The target is a K Homology domain-containing protein from the DPANN group, possibly one domain of a longer chain.

Target sequence: MQQKYLISETIKISPKRIGNLIGKQGVFKKNLEEKLNAKLTINSKEGTILCLLNDYDAYQKLNNIIIAISRGFSNKDVFLLLKPDFICSIIKLGNNKKTNIRQKSRIIGEKGKIKKSLERLCSVKISIYGKTICLIGKNKDMFLCQSAINNLLKGVKHNIALEILKKRKQEEKHNQENQ

Starting nanobody, numbered sequentially along the chain: QVQLQESGGGLVQAGGSLTLSCAVSGLPFSDLATGWFRQAPGKEREFVAAISWDGSLTYYTDSVKGRFTISRDNAKNTVFLQMNSLKPEDTAVYYCAASRVFWLNPNFLGKGFDYWGQGTQVTVSS

The two are predicted to dock like this:
């Protein structure tokens, strides 16, 4: 297994999230290495990953996956970022403790029902971790979800924000069928 | 009300340098991702550079990589664009932008900003 790598880069990862990157018995790390034709060397003490690759597009995907893991996504969900047309965005929440708790509560909802509804209606994955909300999905789905989250953070009632989202999703579906 | 005020534009000879500044007020600056866009006459506004709220993530459009550097000073509520090795094709109105949202894909950064400045003219003579 003699491999020559054109790209050698170091990526930072949250030390608390390194176990998620490795996965049970190293399975997730091995899967990433295979799919990206990469070698990953993790330094748990420094929270760094030496990444050896031959393809800059693969490096960009890897970097986004590591950022998403650091923002609280599970291994299952970040694997979507290997697929075509899947993108990631991060929404900053307030630094003030009371504001942060209120914003998270608005998006999660009772027993997680609002978060689950957003994920289902938009076909996105949502991670709420620390002072951020992180989204994974296809581009149009992401803009729709971003709009609904903005409305919820502004204080729009949950039923109204979800109805606006449903109407916009139906309008997009109709426009595509007419093209 | 979030307000963005650009400064530092002007006329410069090709190969020269300029530093653009953008002062941001109305929201906590440390909660805002910021970026620079430009628009040449008769063309659509295009993405130039973006930086996350804590400076840990930066993106550049390909035509400016290695020549332009985005930075921010959260104590001064200011984002900067250092422009070196300027070319006539860099001539445009440069706009500062801000958002609580940061896209991890450069192709979508142009659609992700909510707040915009009025712009500052940069003219690069040959």

Every structure and every change in binding described here is computed by a model that scores predicted interfaces; nothing has been measured.

The first candidate carries the mutation K111Y, and the calculation treats it as neutral, so the starting design remains the running best. Lys111 sits in the binder's CDR3, where its side chain lies against the target's Phe143. Tyr111 rests on the same phenylalanine, and nearby the binder's Leu104 picks up a contact with the target's Asn64. A likely reason for the even result is that the long carbon chain of lysine and the ring of tyrosine can both cover an aromatic neighbor.

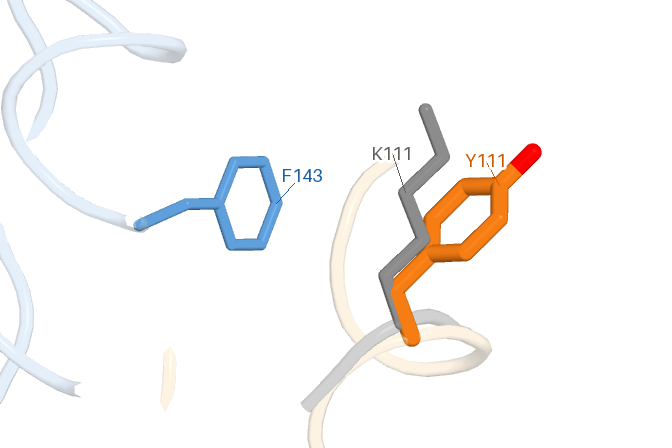
Close-up of K111Y beside target residue Phe143, with the old side chain in gray, the new one in orange and the target in blue. In every panel, a dashed line is a polar contact in that particular model; the text goes by what most predictions agree on, which may be fewer bonds.

The next candidate tests V101K, also in CDR3. It is strongly disfavored by the calculation and is dropped. In the running best, Val101 is a small hydrophobic residue nestled against the target's Ile91 and Gln146. Once lysine takes its place, the model can no longer position the side chain with confidence, so no replacement contact can be named. Lysine is longer and carries a positive charge, which probably makes it a poor partner for the greasy surface of Ile91.

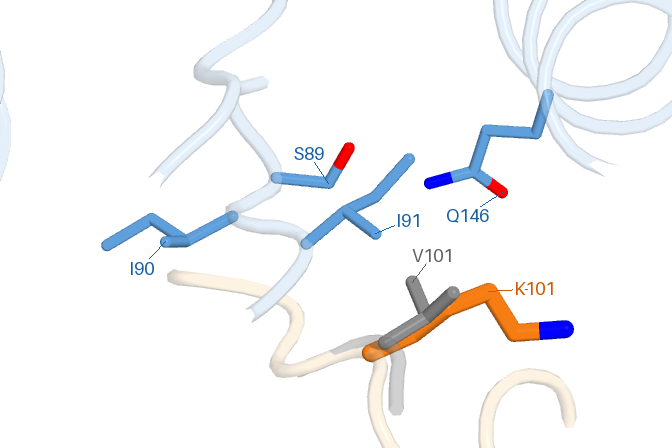
Close-up of V101K, with target residues Ser89, Ile90, Ile91 and Gln146 drawn.

L104M comes next, and it is predicted to weaken binding by a large margin, so Leu104 stays. This CDR3 leucine packs against the target's Ile67, Cys88 and Ile90, while its backbone hydrogen-bonds to Asn64 and to the backbone of Cys88. Met104 keeps the packing, adds contact with Asn64 and retains the Cys88 bond, but the backbone bond to Asn64 disappears. Farther off, the binder's Trp53 gains contact with the target's Thr132, while Ser30 loses its hydrogen bond to Asn95 and Asp31 its packing on Lys92. Methionine is hydrophobic too, so the problem is perhaps its longer, unbranched shape.

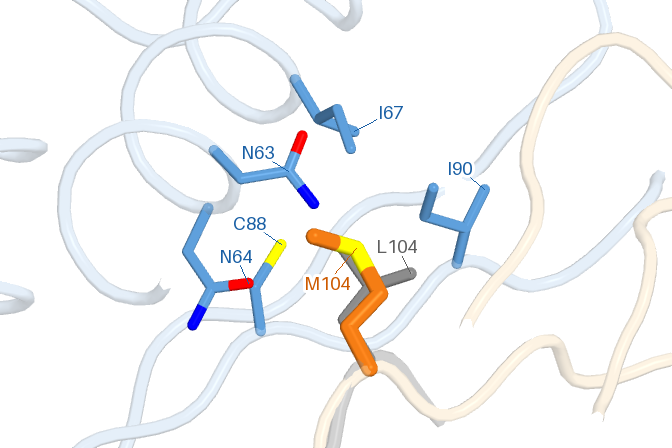
Close-up of L104M, with target residues Asn63, Asn64, Ile67, Cys88 and Ile90 drawn.

Three mutations then go in together: W53V, V101Y and K111R. This candidate ranks far lower than the running best and is set aside. Before the change, Trp53 in CDR2 covers the target's Ile90 and Lys92, Val101 meets Ile91 and Gln146, and Lys111 lies on Phe143. Afterwards, none of the three new side chains is placed reliably. Valine offers much less surface than tryptophan, and tyrosine is far bulkier than valine; either could contribute, but the combined result cannot say which mutation does the damage.

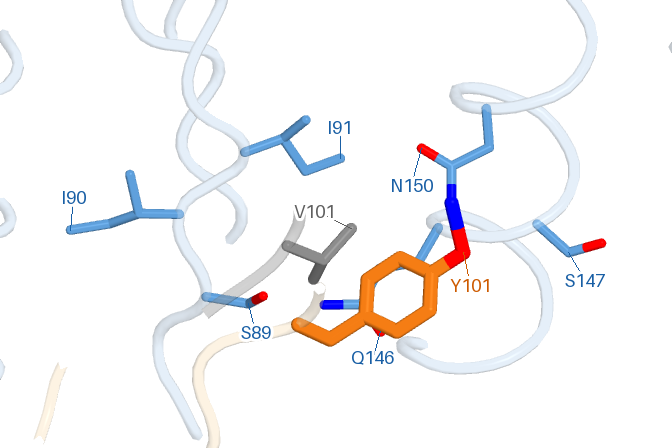
Close-up of V101Y, with target residues Ser89, Ile90, Ile91, Gln146, Ser147 and Asn150 drawn.

F108N, again in CDR3, is predicted to be neutral and is not carried forward. Phe108 packs against the target's Ile87, Asn139 and Phe143. Asn108 gives up that packing and instead forms a hydrogen bond with Asn139, while Leu104 gains contact with Asn64. The new polar interaction may roughly repay the lost hydrophobic cover, which would suggest that this spot, bordered by both greasy and polar residues, accepts more than one kind of chemistry.

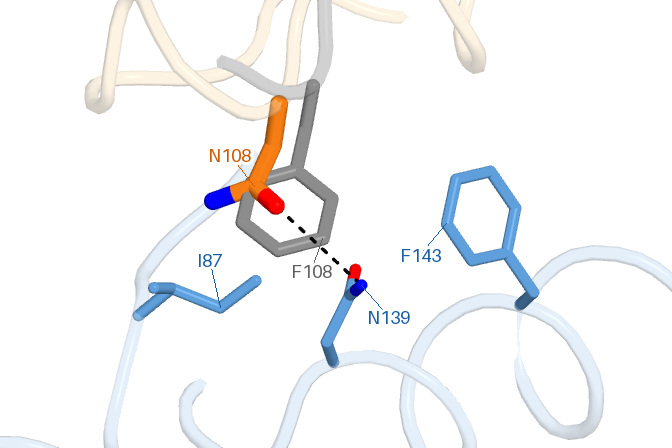
Close-up of F108N, with target residues Ile87, Asn139 and Phe143 drawn.

Another triple candidate combines L104M, N105I and F108M. The calculation disfavors it heavily, and the running best is unchanged. Met104 again packs well, now reaching the target's Ser89 too, but again lacks the backbone bond to Asn64. Asn105 had packed on Ile87, whereas Ile105 only grazes Asn64, and Met108 holds none of the lasting contacts that Phe108 made. Ser30 and Asp31 lose the same contacts as they did with L104M alone. Since that single mutation already scores very poorly, it may account for much of the drop; the effects of N105I and F108M remain unresolved.

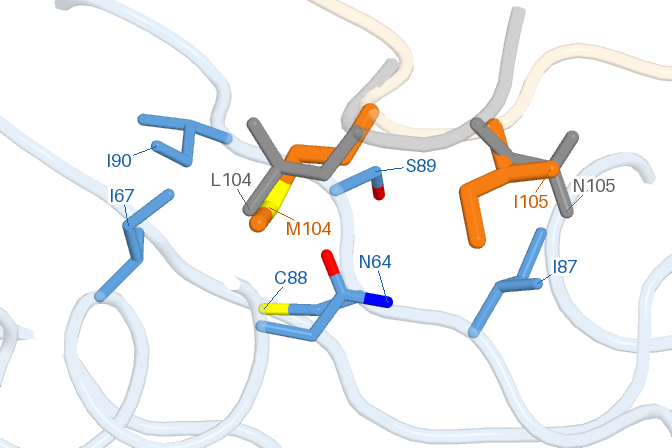
Close-up of L104M and N105I, with target residues Asn64, Ile67, Ile87, Cys88, Ser89 and Ile90 drawn.

The following candidate joins L57I in CDR2 with V101T and W103Y in CDR3. It is predicted to strengthen binding, and all three mutations enter the running best. Ile57 keeps the packing of Leu57 on the target's Ile67. Thr101 still covers Ile91 and Gln146 and adds a hydrogen bond to Gln146. Trp103 had packed on Ile87, Ser89, Met142 and Phe143; Tyr103 gives up Met142 but gains both packing and a hydrogen bond with Gln146. Trp53 also reaches Thr132. The two new hydroxyl groups suit a polar glutamine, a plausible source of the gain, though the trial does not separate the three mutations.

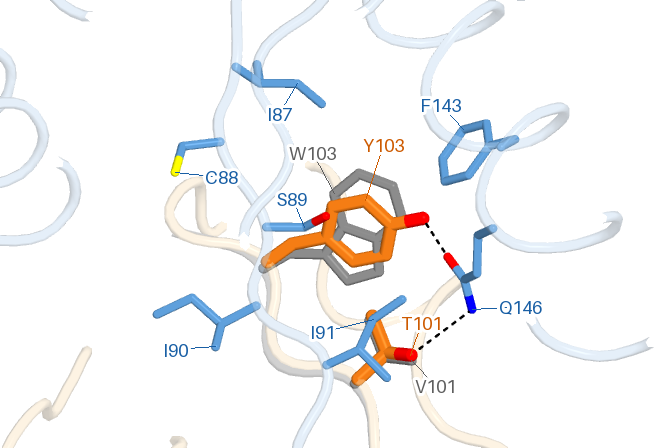
Close-up of W103Y and V101T, with target residues Ile87, Cys88, Ser89, Ile90, Ile91, Phe143 and Gln146 drawn.

Against this new reference, D54S in CDR2 is predicted to be strongly deleterious, so Asp54 is retained. Neither the aspartate nor the serine keeps a lasting contact with the target, and the only recorded difference is that the neighboring Trp53 lets go of Thr132. The mutation removes a negative charge, but the contacts do not explain why the penalty is so large.

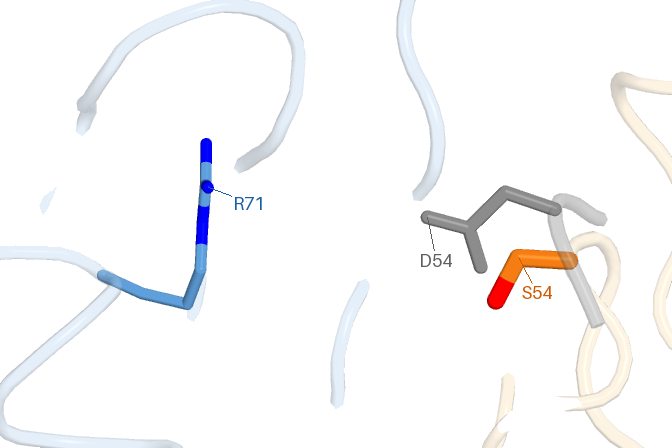
Close-up of D54S, with target residue Arg71 drawn.

W53T, Y59Q and R100D are tried as a set, and the candidate ranks far below the running best. Trp53 covers the target's Ile90, Lys92 and Thr132; Tyr59 has only slight contact with Gln60 and Asn64; Arg100 pairs backbone to backbone with Lys92. All three replacements are left without a trustworthy position. R100D puts a negative charge where there was a positive one, and W53T removes a large aromatic surface, so either might be harmful, but the blame cannot be divided. None is kept.

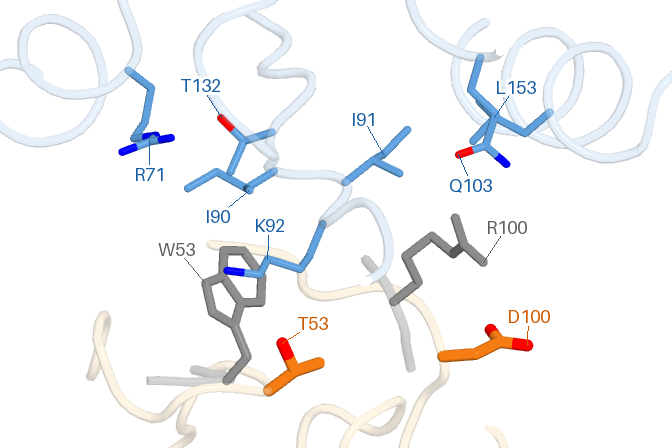
Close-up of W53T and R100D, with target residues Arg71, Ile90, Ile91, Lys92, Gln103, Thr132 and Leu153 drawn.

L104V returns to the CDR3 leucine, and the mutation is predicted to be very harmful. Leu104 therefore stays. Curiously, the listed contacts survive intact: Val104 still packs on the target's Asn64, Ile67, Cys88 and Ile90, and both backbone hydrogen bonds remain. Valine is shorter than leucine, so it may fill the space among these residues less completely, a loss that a simple list of neighbors would not reveal.

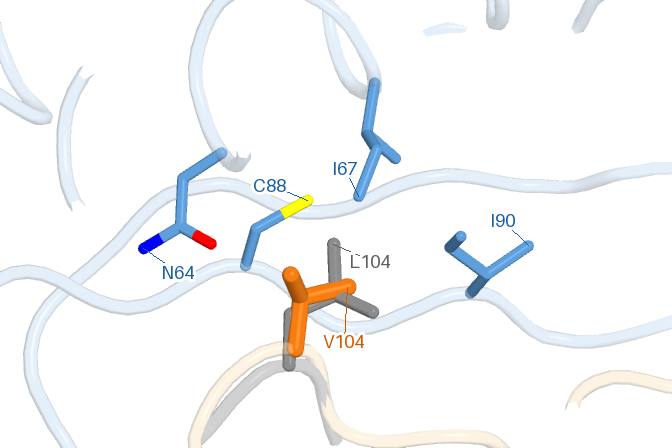
Close-up of L104V, with target residues Asn64, Ile67, Cys88 and Ile90 drawn.

With F108Y, the candidate is favored by the calculation and becomes the running best. Tyr108 packs on the same target residues as Phe108 did, namely Ile87, Asn139 and Phe143, and no new hydrogen bond appears in this model. The mutation keeps the aromatic ring and adds a polar hydroxyl, which probably sits more comfortably than bare phenylalanine at a site that includes an asparagine.

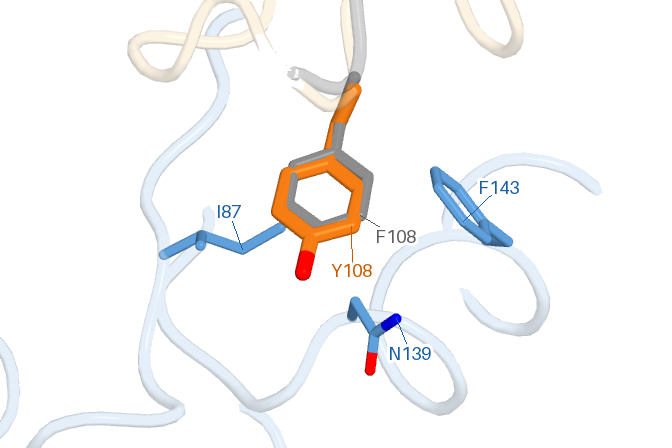
Close-up of F108Y, with target residues Ile87, Asn139 and Phe143 drawn.

K111F replaces the CDR3 lysine with a purely hydrophobic ring. Its predicted effect is negligible, and Lys111 is kept. Both side chains pack on the target's Phe143, and no other contact changes. Here too, covering that phenylalanine seems to matter more than carrying a charge.

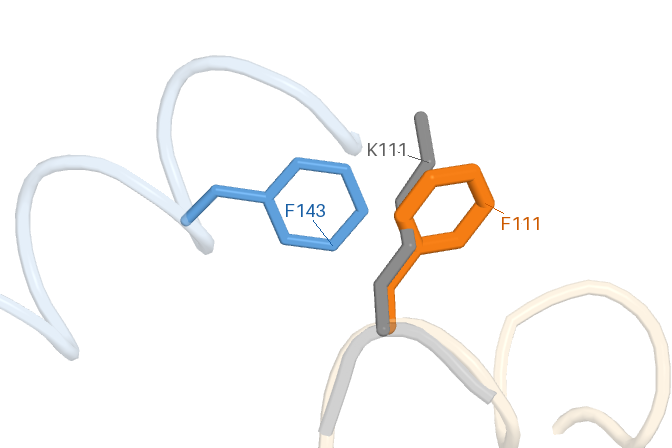
Close-up of K111F, with target residue Phe143 drawn.

S99G lies near the start of CDR3, and the candidate carrying it ranks higher than the running best, which it replaces. Neither Ser99 nor Gly99 has a lasting contact with the target, so any benefit must be indirect. Elsewhere, Tyr108 gains a hydrogen bond to Asn139 and the backbone of Lys111 gains one to Gln146, while Ile57 loses its firm packing on Ile67 and Thr101 its hydrogen bond to Gln146. Glycine is the most flexible residue, so it may let the loop settle differently, but that is only an inference from mixed gains and losses.

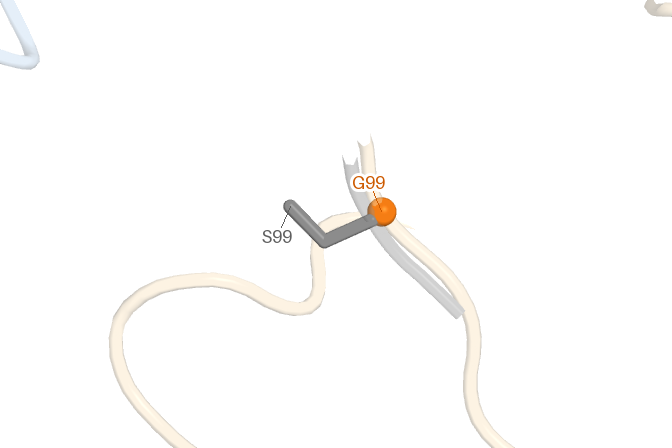
Close-up of S99G, where no target residue is near enough to be drawn.

K111R is next, and it makes no meaningful difference to the prediction; the lysine remains. Arg111 packs on the target's Phe143 and keeps the backbone hydrogen bond to Gln146, just as Lys111 does, while Ile57 regains its packing on Ile67. The two side chains share a positive charge and a long reach, which fits the even result.

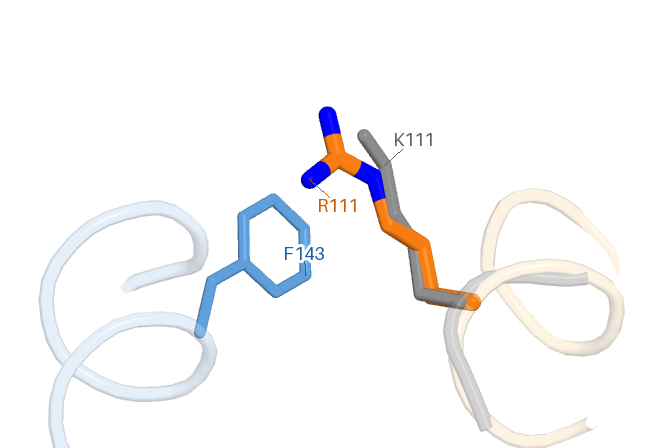
Close-up of K111R, with target residue Phe143 drawn.

I57A trims the CDR2 isoleucine, and it is predicted to be deleterious, though not drastically so. Ile57 is retained. In the running best it has only light contact with the target's Ile67; Ala57 has equally light contact with Asn63 and Ile67. At the same time, Tyr103 loses both its packing and its hydrogen bond with Gln146, and the backbone of Lys111 loses its bond to that glutamine. Alanine's smaller hydrophobic surface may support this edge of the interface less well.

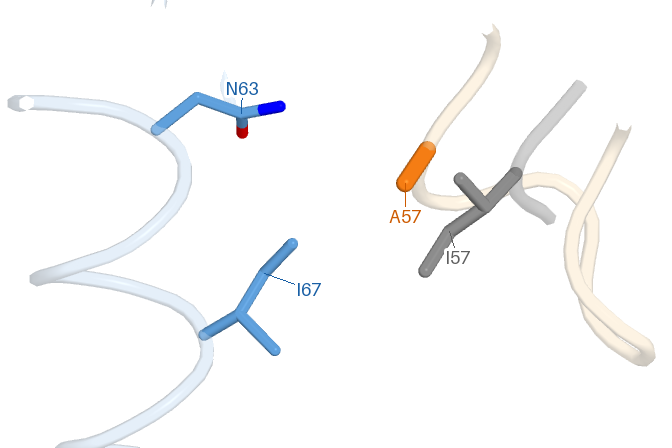
Close-up of I57A, with target residues Asn63 and Ile67 drawn.

In CDR1, S30A is predicted to be neutral, and the running best keeps its serine. Ser30 hydrogen-bonds to the target's Asn95; Ala30 cannot do so through its side chain and merely brushes Lys92 and Asn95. Asn105 also loses its packing on Ile87. The hydrogen bond at position 30 therefore appears to add little to the predicted affinity.

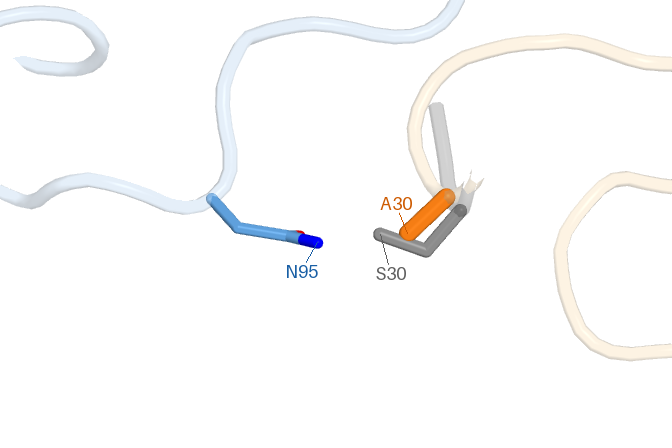
Close-up of S30A, with target residue Asn95 drawn.

S30E places a longer, negatively charged side chain at the same position. This candidate, too, is rated about level with the running best, and Ser30 stays. The bond to Asn95 is lost, and Glu30 makes only glancing contact with Lys92 and Asn95. Despite the opposite charges, no salt bridge with Lys92 is seen, which may be why the mutation brings no gain.

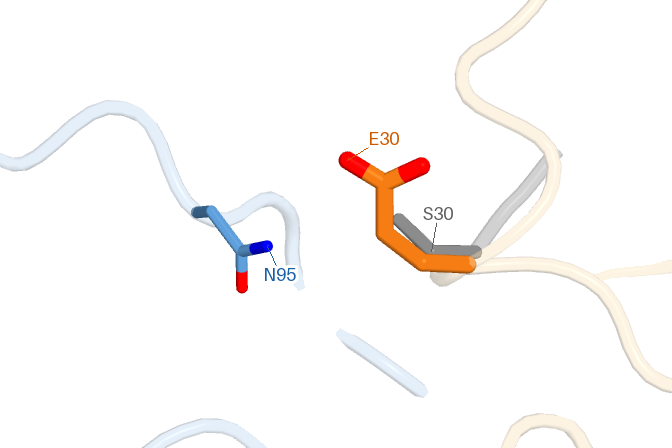
Close-up of S30E, with target residue Asn95 drawn.

T101D is the next mutation, and it is predicted to weaken binding severely, so Thr101 is kept. Asp101 still packs on the target's Gln146 and forms a hydrogen bond with Asn150, but it abandons Ile91. Trp53 gains contact with Thr132 and Ile57 with Ile67, whereas the backbone of Lys111 loses its bond to Gln146. These gains evidently do not compensate; a charged group is probably a poor match for the hydrophobic Ile91.

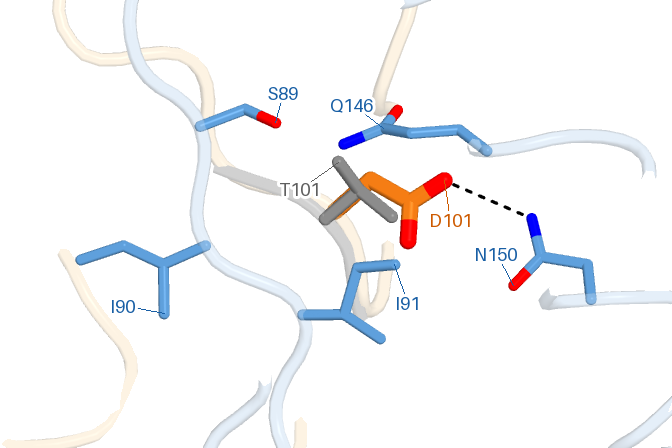
Close-up of T101D, with target residues Ser89, Ile90, Ile91, Gln146 and Asn150 drawn.

The running best is now the overall best: the starting nanobody plus L57I, V101T, W103Y, F108Y and S99G, with a predicted improvement over the start that is large.

Final nanobody: QVQLQESGGGLVQAGGSLTLSCAVSGLPFSDLATGWFRQAPGKEREFVAAISWDGSITYYTDSVKGRFTISRDNAKNTVFLQMNSLKPEDTAVYYCAAGRTFYLNPNYLGKGFDYWGQGTQVTVSS

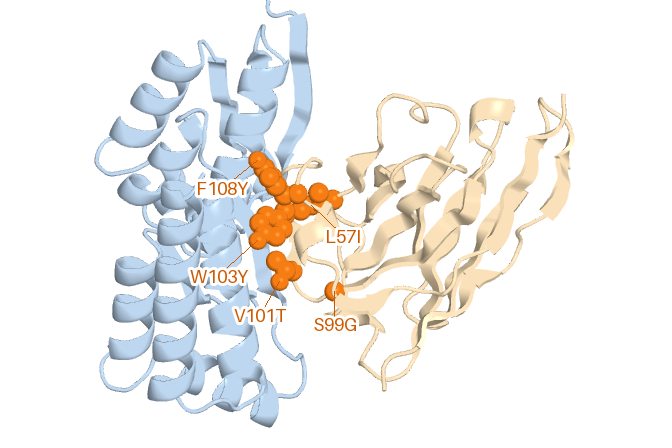
The whole final complex, with the target in pale blue, the binder in pale orange and the side chains that differ from the start shown as orange spheres.

Taken together, the predictions favor a binder whose CDR3 covers the hydrophobic strand residues Ile87 to Ile91 while offering polar groups to the helix residues Asn139 and Gln146. Position 104 is the most exacting: leucine fits among Ile67, Cys88 and Ile90, and even the similar methionine and valine are heavily penalized. Position 101 wants a small, uncharged side chain against Ile91 and Gln146. Threonine belongs to a favorable trio, lysine and aspartate each fare very badly, and tyrosine appears only in a failed combination.

Aromatic residues with a hydroxyl look well suited to positions 103 and 108. The evidence is direct for Tyr108, which outranks phenylalanine, but Tyr103 is tested only alongside two other mutations. Position 57 prefers a larger hydrophobic side chain to alanine, while the choice of isoleucine over leucine is not isolated. Gly99 helps without touching the target, and Asp54 is best left alone even though its contacts do not show why.

Some positions are forgiving. At 111, lysine, arginine, tyrosine and phenylalanine perform alike when tested singly, all resting on Phe143, and at 30, serine, alanine and glutamate are nearly interchangeable. Trp53 and Arg100 meet the target around Lys92, and Asp31 forms a salt bridge with that lysine. Keeping all three is the cautious choice, since the first two change only within failed combinations and Asp31 is never varied. Above all, the predictions advise against placing a charge at position 101 or reshaping the leucine at 104.